# Mutating a minibinder against an SGNH hydrolase-type esterase

The target is an SGNH hydrolase-type esterase domain-containing protein from Actinomycetota.

Target sequence: MRNFVALGDSITVGMGDPLPDGGWRGWAALLAPAVGLELHNFAVSGALCADVEREQLPRALELRPDLAAVVVGVNDTLRRSFDVSRIGAALAHSVGALSAAGATVLTMRLPDPGLMLRLPAALARPLSRRIQAVNAVADAVAVRFGTVHLDVARHPETYDRRMWSVDRLHPSERGHRLVAHEYATMLGVPPPTREPSSAAPTRRAQLGWMATKGTRWVVDRSRDLVPYLVGMAAAEWWYGARGVRYRLEAAADRETAVALSELVAPAEGASGSGAAPSGLRSVATREDGADSAAKRADGAVRLGPWPDPMDAHLTSFDRLR

Starting minibinder sequence: FFFSDDLSDEDREEFLILLYAVITGDEEILEEFYKRKGMNSEEQEFFIIIMFIIYLELMQDYL

Here is the predicted structure of the unmutated complex.
Amino acid sequence: MRNFVALGDSITVGMGDPLPDGGWRGWAALLAPAVGLELHNFAVSGALCADVEREQLPRALELRPDLAAVVVGVNDTLRRSFDVSRIGAALAHSVGALSAAGATVLTMRLPDPGLMLRLPAALARPLSRRIQAVNAVADAVAVRFGTVHLDVARHPETYDRRMWSVDRLHPSERGHRLVAHEYATMLGVPPPTREPSSAAPTRRAQLGWMATKGTRWVVDRSRDLVPYLVGMAAAEWWYGARGVRYRLEAAADRETAVALSELVAPAEGASGSGAAPSGLRSVATREDGADSAAKRADGAVRLGPWPDPMDAHLTSFDRLR
Amino acid sequence: FFFSDDLSDEDREEFLILLYAVITGDEEILEEFYKRKGMNSEEQEFFIIIMFIIYLELMQDYL
């Protein structure tokens, strides 16, 4: 009857939840029956926020979707091209266009790569600053357009190892079922089961997989990332050793503040002196925020007062000295 | 580049097992390796950092 379009990267492709025929199911395919919509999944592994905006959004809009998902931004944190202002602009355009077309839009506060992989501090700290910046602009976009915004980053079950496949980069079936369950609950529909239909791999099977089938990664590797990530880790170590890590934190905070200010203050030259076409009025923040959020959708944002798990992770690493 | 086809099958297998052990935090495998190589704590941290960087490089387009 109506369309559900899913935009994003490998998490939304459904990697980590394989179908018998060699394709992927994932959280979007699990959610679609619960909401009674036909899924059209435009997600592509490796996609950045700009790729979603440029390559996926135009095709998604052609379907006049009733429900849309925009879940992307973790891959951006790994790239030399990382620019939180451009990320925020791409997210705002993608979410805004889908919302203006009449879709309810699902968004996500993304999991922290350092916690997903349990990275050492030299990598966890810089990637955490980047994902926090991405999540800050994602949160602001969610408020502006009244999205159904799931906080995966702080959900108490997210960093349980059972939520991740053997590669630690993609949710397991259990992880995908959690996401589908949470979105269904927030949408006010009966959630799909959280119980996996398949057994988790054993330690022996995981080791066997690594020893025998891990060769596929050699075919399509990029070499630009190694020198960049080495530099990132070395800089973090050097600033930490000199007691001036706060400079890296302050720089990230300034970049985030600039990106957030650009989301609140629409570009004055975007449509001449007046604004964008006058028919595209934002519905966000015209009243008290709490009332507007409650009025717009039950479960639009399900953020608990949970502590930031990255603080515990970094403290435990420092104690290992 | 550093993933040469000239590595022996045994060297490839050990690398993949160590990579798995780093990613999953398998202390039994890692501690045996550190002991065999005589690595101090700073060398161990550097090894783990490099292994994660290699993993992220190998997996970046799969994300």

Every structure and binding outcome here comes from prediction, and none has been measured.

## Trial 1: I53Y

I53Y is expected to reduce affinity greatly relative to the starting design, which serves as the baseline. In the binder's third helix, I53 sits against a hydrophobic patch formed by target L123, V226, L229 and V230. The tyrosine variant cannot be placed reliably on the target, so its contacts are unknown. A large ring with a polar hydroxyl probably fits this aliphatic patch poorly. The mutation is dropped.

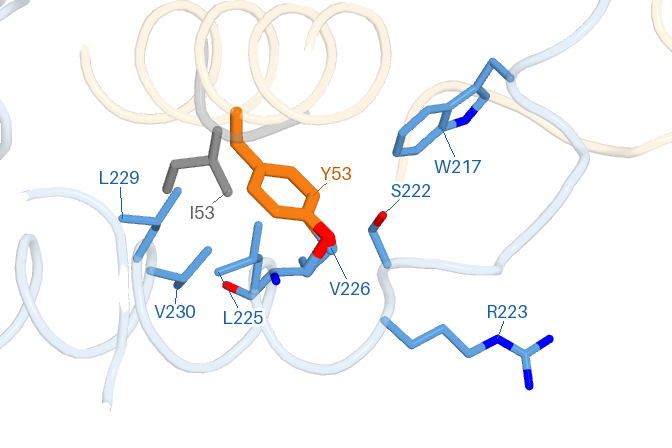
I53Y near target V226, L229 and V230, with the old side chain in gray, the new one in orange and target residues in blue. Each close-up shows one of several predicted models, with close polar atoms joined by dashes; the description keeps to bonds found in a majority of the models.

## Trial 2: M59L/Q60D/Y62L

The prediction for M59L/Q60D/Y62L is reduced affinity, and the baseline stays. At the end of the binder's third helix, M59 touches target D167 and L169, while Q60 meets target L225. In the binder's tail, Y62 rests against target M15 and hydrogen-bonds through its backbone to target H170. The variant has no dependable binding geometry. Losing the aromatic ring or adding a negative charge could hurt, but the effects cannot be separated.

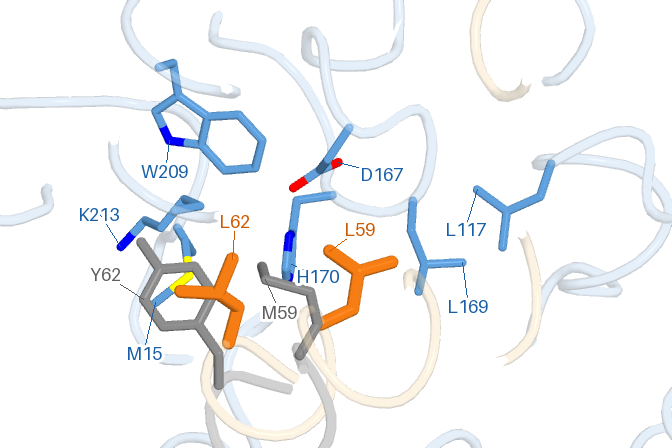
Y62L and M59L with target residues including M15, D167, L169 and H170.

## Trial 3: F1E/F52G/L63R

Together, F1E/F52G/L63R are expected to reduce affinity sharply, and none is kept. Binder F1 only grazes target R223, but F52, in the third helix, lies against target L117, L119 and P120. The binder's last residue, L63, touches target L169, and its backbone hydrogen-bonds to target S10 and N75.

Where the variant sits is uncertain. Glycine removes a broad nonpolar surface and tends to destabilize helices, while arginine brings charge to a hydrophobic contact. Either could contribute to the loss.

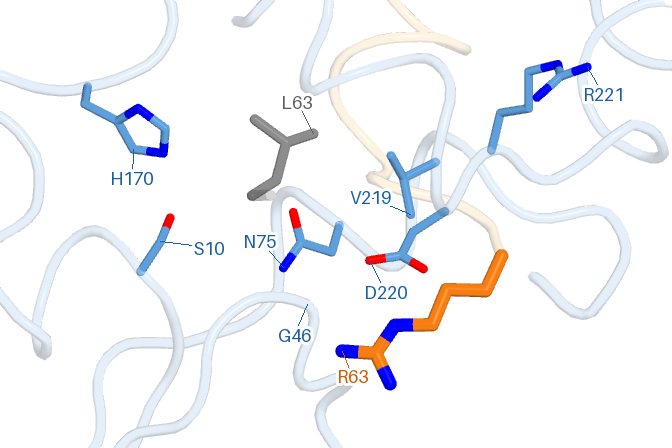
L63R laid onto the earlier design's pose, near target S10, G46, N75 and H170.

## Trial 4: Y20K/L56F/Y62H

A large reduction in affinity is expected from Y20K/L56F/Y62H, so the baseline is unchanged. Y20, in the binder's first helix, hydrogen-bonds to target Q206 and lies along target L207 and M210. Binder L56 meets target L78 and L229, and binder Y62 contacts target M15 and H170. Separate parts of the interface change at once and no reliable complex emerges, so no single mutation can be blamed.

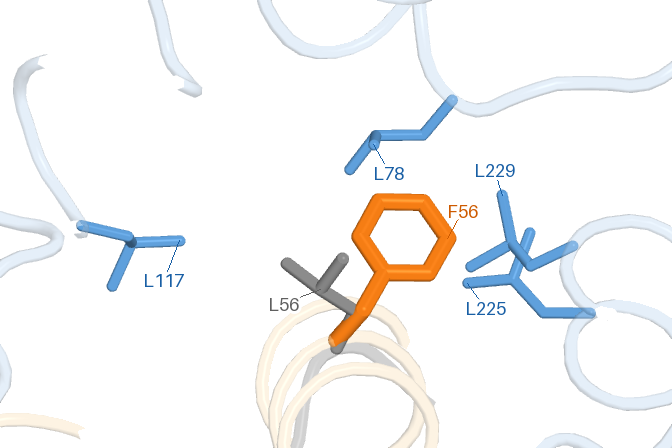
L56F laid onto the earlier design's pose, among target L78, L117, L225 and L229.

## Trial 5: I23V

I23V leaves predicted affinity about the same and is not carried forward. In the binder's first helix, I23 leans against target R168. V23 instead makes a backbone hydrogen bond to that residue, and binder Y20 gains a contact with target R203. These changes may offset the loss of a methyl group.

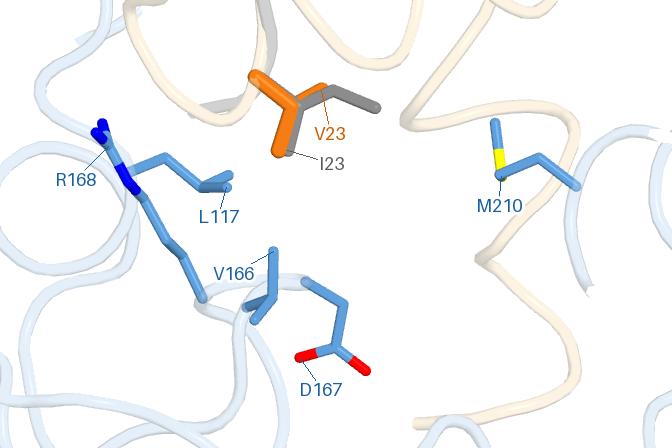
I23V beside target V166, D167, R168 and M210.

## Trial 6: I53L

I53L is expected to reduce affinity, and the baseline keeps isoleucine. The contacts of binder I53 with target L123, V226, L229 and V230 have no trustworthy counterpart, because the variant's placement is uncertain. Leucine matches isoleucine in size and is similarly hydrophobic, but it branches one carbon farther from the backbone. This suggests that the patch is sensitive to shape.

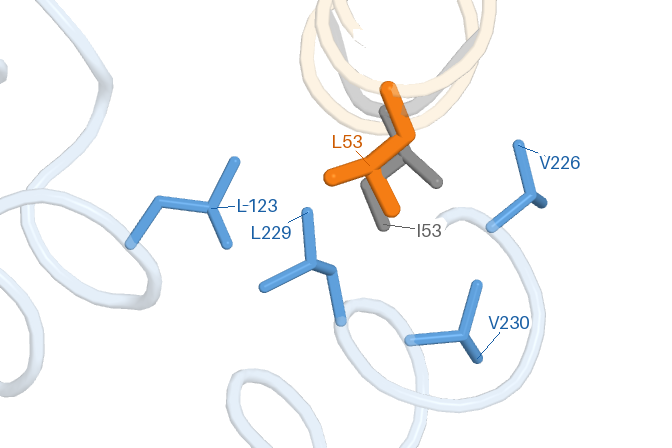
I53L facing target L123, V226, L229 and V230.

## Trial 7: L56F

On its own, L56F is expected to enhance affinity, and this variant becomes the baseline. In the binder's third helix, L56 touches target L78 and L229. F56 keeps both and also reaches target L117 and L119, although binder Y55 loses its contact with target L117. The larger ring appears to fill this leucine-lined space more completely.

The loss in trial 4 therefore probably comes from Y20K, Y62H or the combination. A helpful mutation can be hidden by its companions.

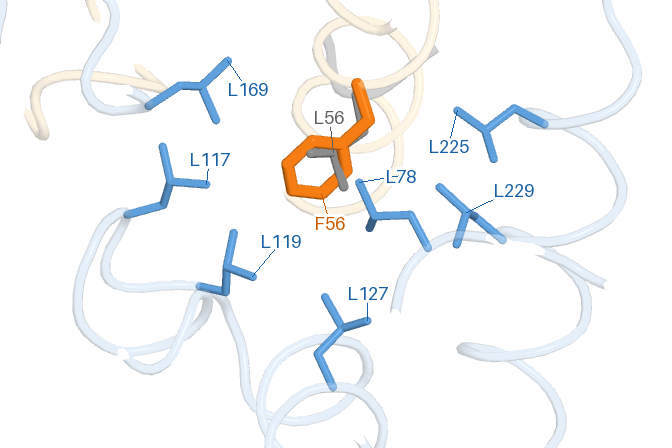
L56F among target L78, L117, L119 and L229.

## Trial 8: L7E/F15N/L63D

Against the new baseline, L7E/F15N/L63D is expected to reduce affinity greatly and is discarded. Binder L7, in a loop, and F15, in the first helix, have no persistent contact with the target, whereas binder L63 engages target S10, N75 and L169. The variant cannot be positioned with confidence. Aspartate is a poor partner for a leucine, and polar residues at binder positions 7 and 15 might disturb the binder's own fold. Neither explanation is tested separately.

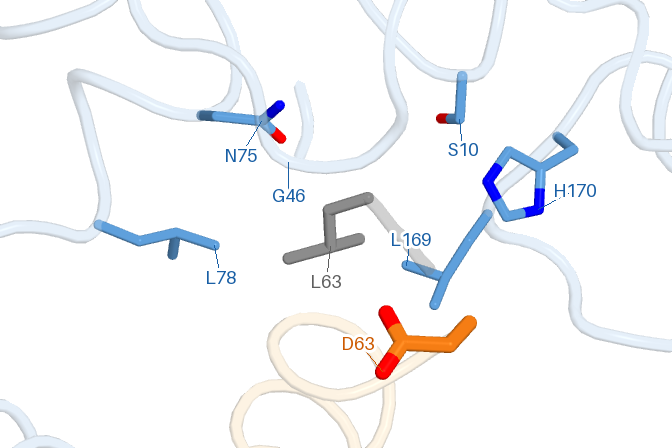
L63D laid onto the earlier design's pose, near target S10, N75 and L169.

## Trial 9: L63I

With L63I, expected affinity is essentially unchanged, and the baseline retains leucine. Binder I63 preserves the backbone hydrogen bonds to target S10 and N75 and the contact with target L169. Its backbone-to-backbone bond moves from target S10 to G46, and it also rests against target N75. This terminal position seems to accept either branching pattern, perhaps because so much of its grip comes from the backbone.

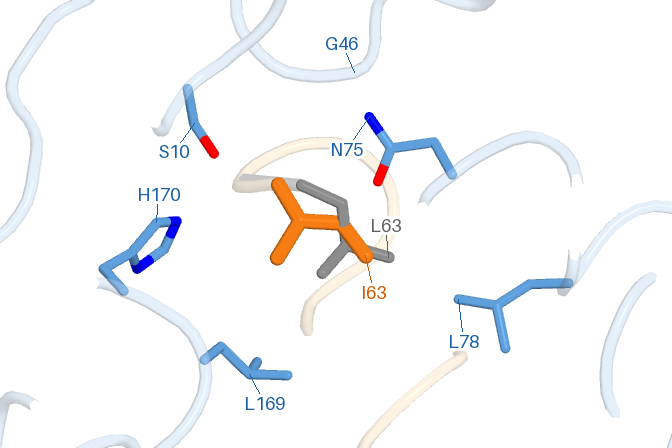
L63I with target S10, G46, N75 and L169.

## Trial 10: I53V

No appreciable change in affinity is expected from I53V, which is not adopted. Binder V53 reaches the same target residues as isoleucine: L123, V226, L229 and V230. Valine and isoleucine both branch at the beta carbon, while leucine and tyrosine do not. A preference for a compact, beta-branched side chain would fit all the results at this position.

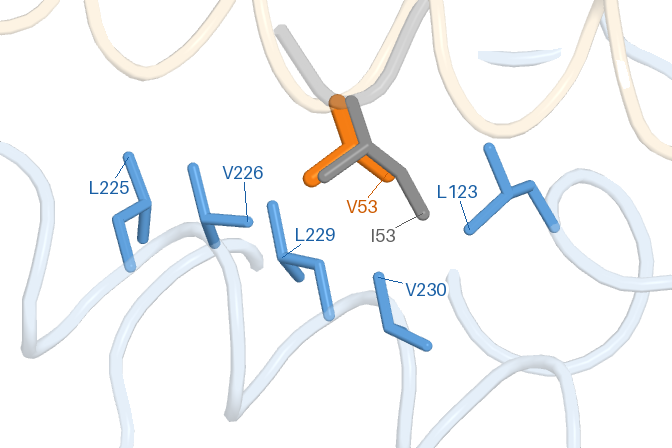
I53V facing target L123, V226, L229 and V230.

## Trial 11: R12E/D26S/L63Y

R12E/D26S/L63Y is expected to reduce affinity severely, leaving the baseline in place. Binder R12, in the first helix, lies against target W217, and binder D26, in a loop, forms a salt bridge with target R203. The variant yields no reliable arrangement to compare. Serine cannot keep the salt bridge, glutamate reverses a charge, and tyrosine may crowd the binder's terminus near target S10, N75 and L169. Their shares in the loss are unknown.

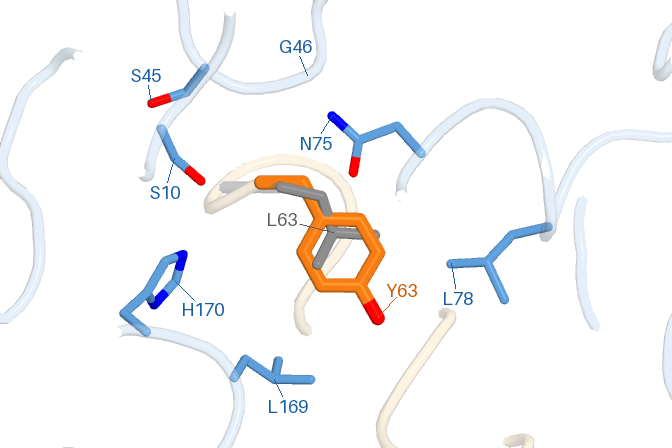
L63Y near target S10, G46, N75 and L169.

## Trial 12: I23M

Predicted affinity falls steeply with I23M, and the mutation is dropped. Where binder I23 leans on target R168, M23 makes a backbone hydrogen bond to it and touches target M210. These contacts do not explain the loss. Since valine is tolerated, the site may favor a short, branched side chain over a long, flexible one.

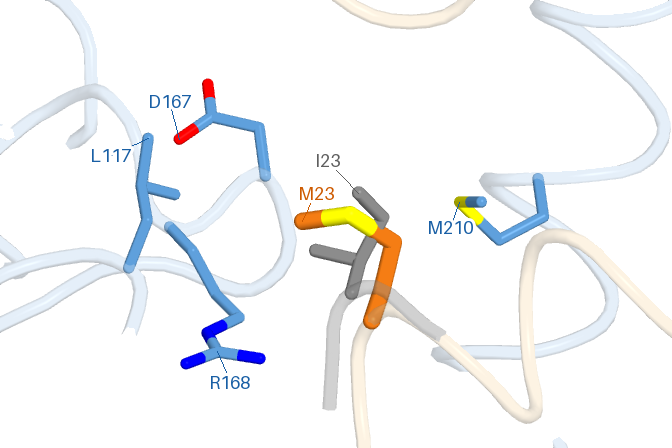
I23M beside target L117, D167, R168 and M210.

## Trial 13: R12E/Y20T/Y55F

The combination R12E/Y20T/Y55F is expected to reduce affinity greatly and is not kept. Binder R12 contacts target W217, whereas E12 only brushes target T215. Binder Y20 spans target R203, Q206, L207 and M210 and hydrogen-bonds to Q206, but the shorter T20 retains only L207.

In the binder's third helix, F55 keeps the contact with target L169 and touches target D167 and M210. Without the tyrosine hydroxyl, however, it loses the hydrogen bond to the D167 backbone. Each mutation gives up an interaction, so any of them could contribute.

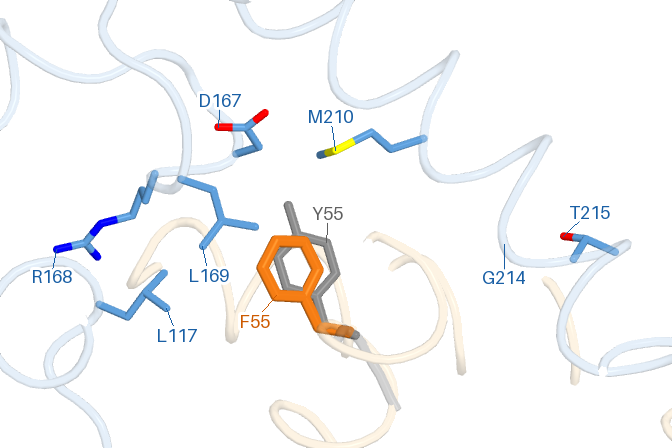
Y55F with target residues including D167, L169 and M210.

## Trial 14: L58I/Q60K/L63I

L58I/Q60K/L63I is expected to enhance affinity greatly, and all three mutations join the baseline. In the binder's third helix, L58 only skims target R216, while I58 settles against target K213, G214 and W217. Binder Q60 hydrogen-bonds to target R79 and touches target L225. K60 keeps the L225 contact and trades that bond for one to target S222 and a salt bridge with target D224. Binder I63 contacts target S10, N75 and L169 as leucine does.

The binder also shifts on the target. Its F3 gains contacts with target R223 and V226, and its S4 backbone hydrogen-bonds to target R221. Binder Y20 loses target L207, and binder I23 loses target R168.

Because L63I alone is neutral, the gain probably involves closer packing at position 58, complementary charge at position 60 or the accompanying shift. This trial cannot distinguish among them.

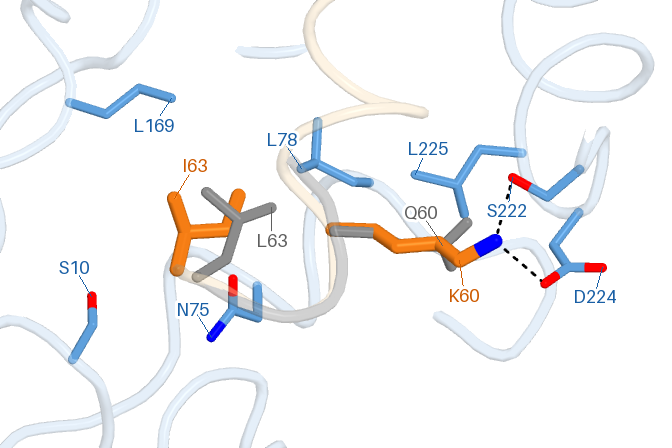
L63I and Q60K with target S10, N75, L169, S222, D224 and L225.

## The final design

The best design carries L56F/L58I/Q60K/L63I. It is expected to bind much more strongly than the starting design, and its interface is predicted with confidence.

Final sequence: FFFSDDLSDEDREEFLILLYAVITGDEEILEEFYKRKGMNSEEQEFFIIIMFIIYFEIMKDYI

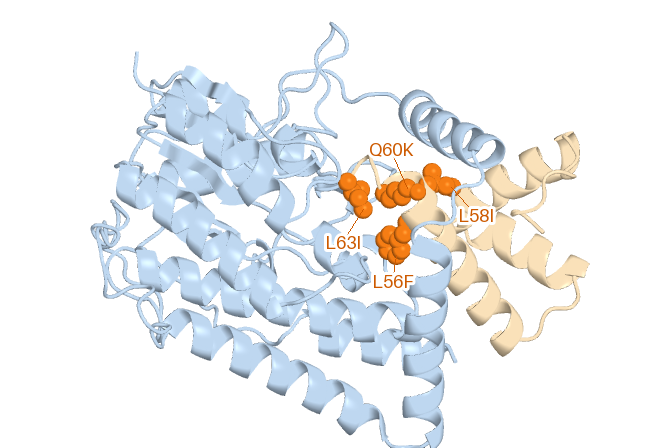
The final complex, with the target in pale blue, the binder in pale orange and side chains that differ from the start as orange spheres.

## What this target wants from a binder

The predictions favor a hydrophobic face on the binder's third helix. Aromatic F52 covers target L117, L119 and P120. Position 53 suits isoleucine or valine against target L123, V226, L229 and V230. Phenylalanine at 56, the only gain isolated by a single mutation, reaches into the neighboring target leucines.

Polar interactions surround that face. Binder Y55 hydrogen-bonds to the backbone of target D167, and binder E57, which is never varied, bonds to the target backbone from R223 to V226. A terminal leucine or isoleucine at 63 touches target L169 while its backbone engages target S10 and N75. Isoleucine at 58, near target W217, and lysine at 60, near target D224, are favored as part of a combination. On the binder's first helix, the best design keeps Y20 beside target M210, and position 23 accepts isoleucine or valine.

The predictions argue directly against leucine or tyrosine at binder position 53 and methionine at 23. On weaker evidence from combined mutations, they also discourage glycine at 52, aspartate at 60, charged or aromatic residues at 63, and replacing R12, D26 or the tyrosines at 20, 55 and 62.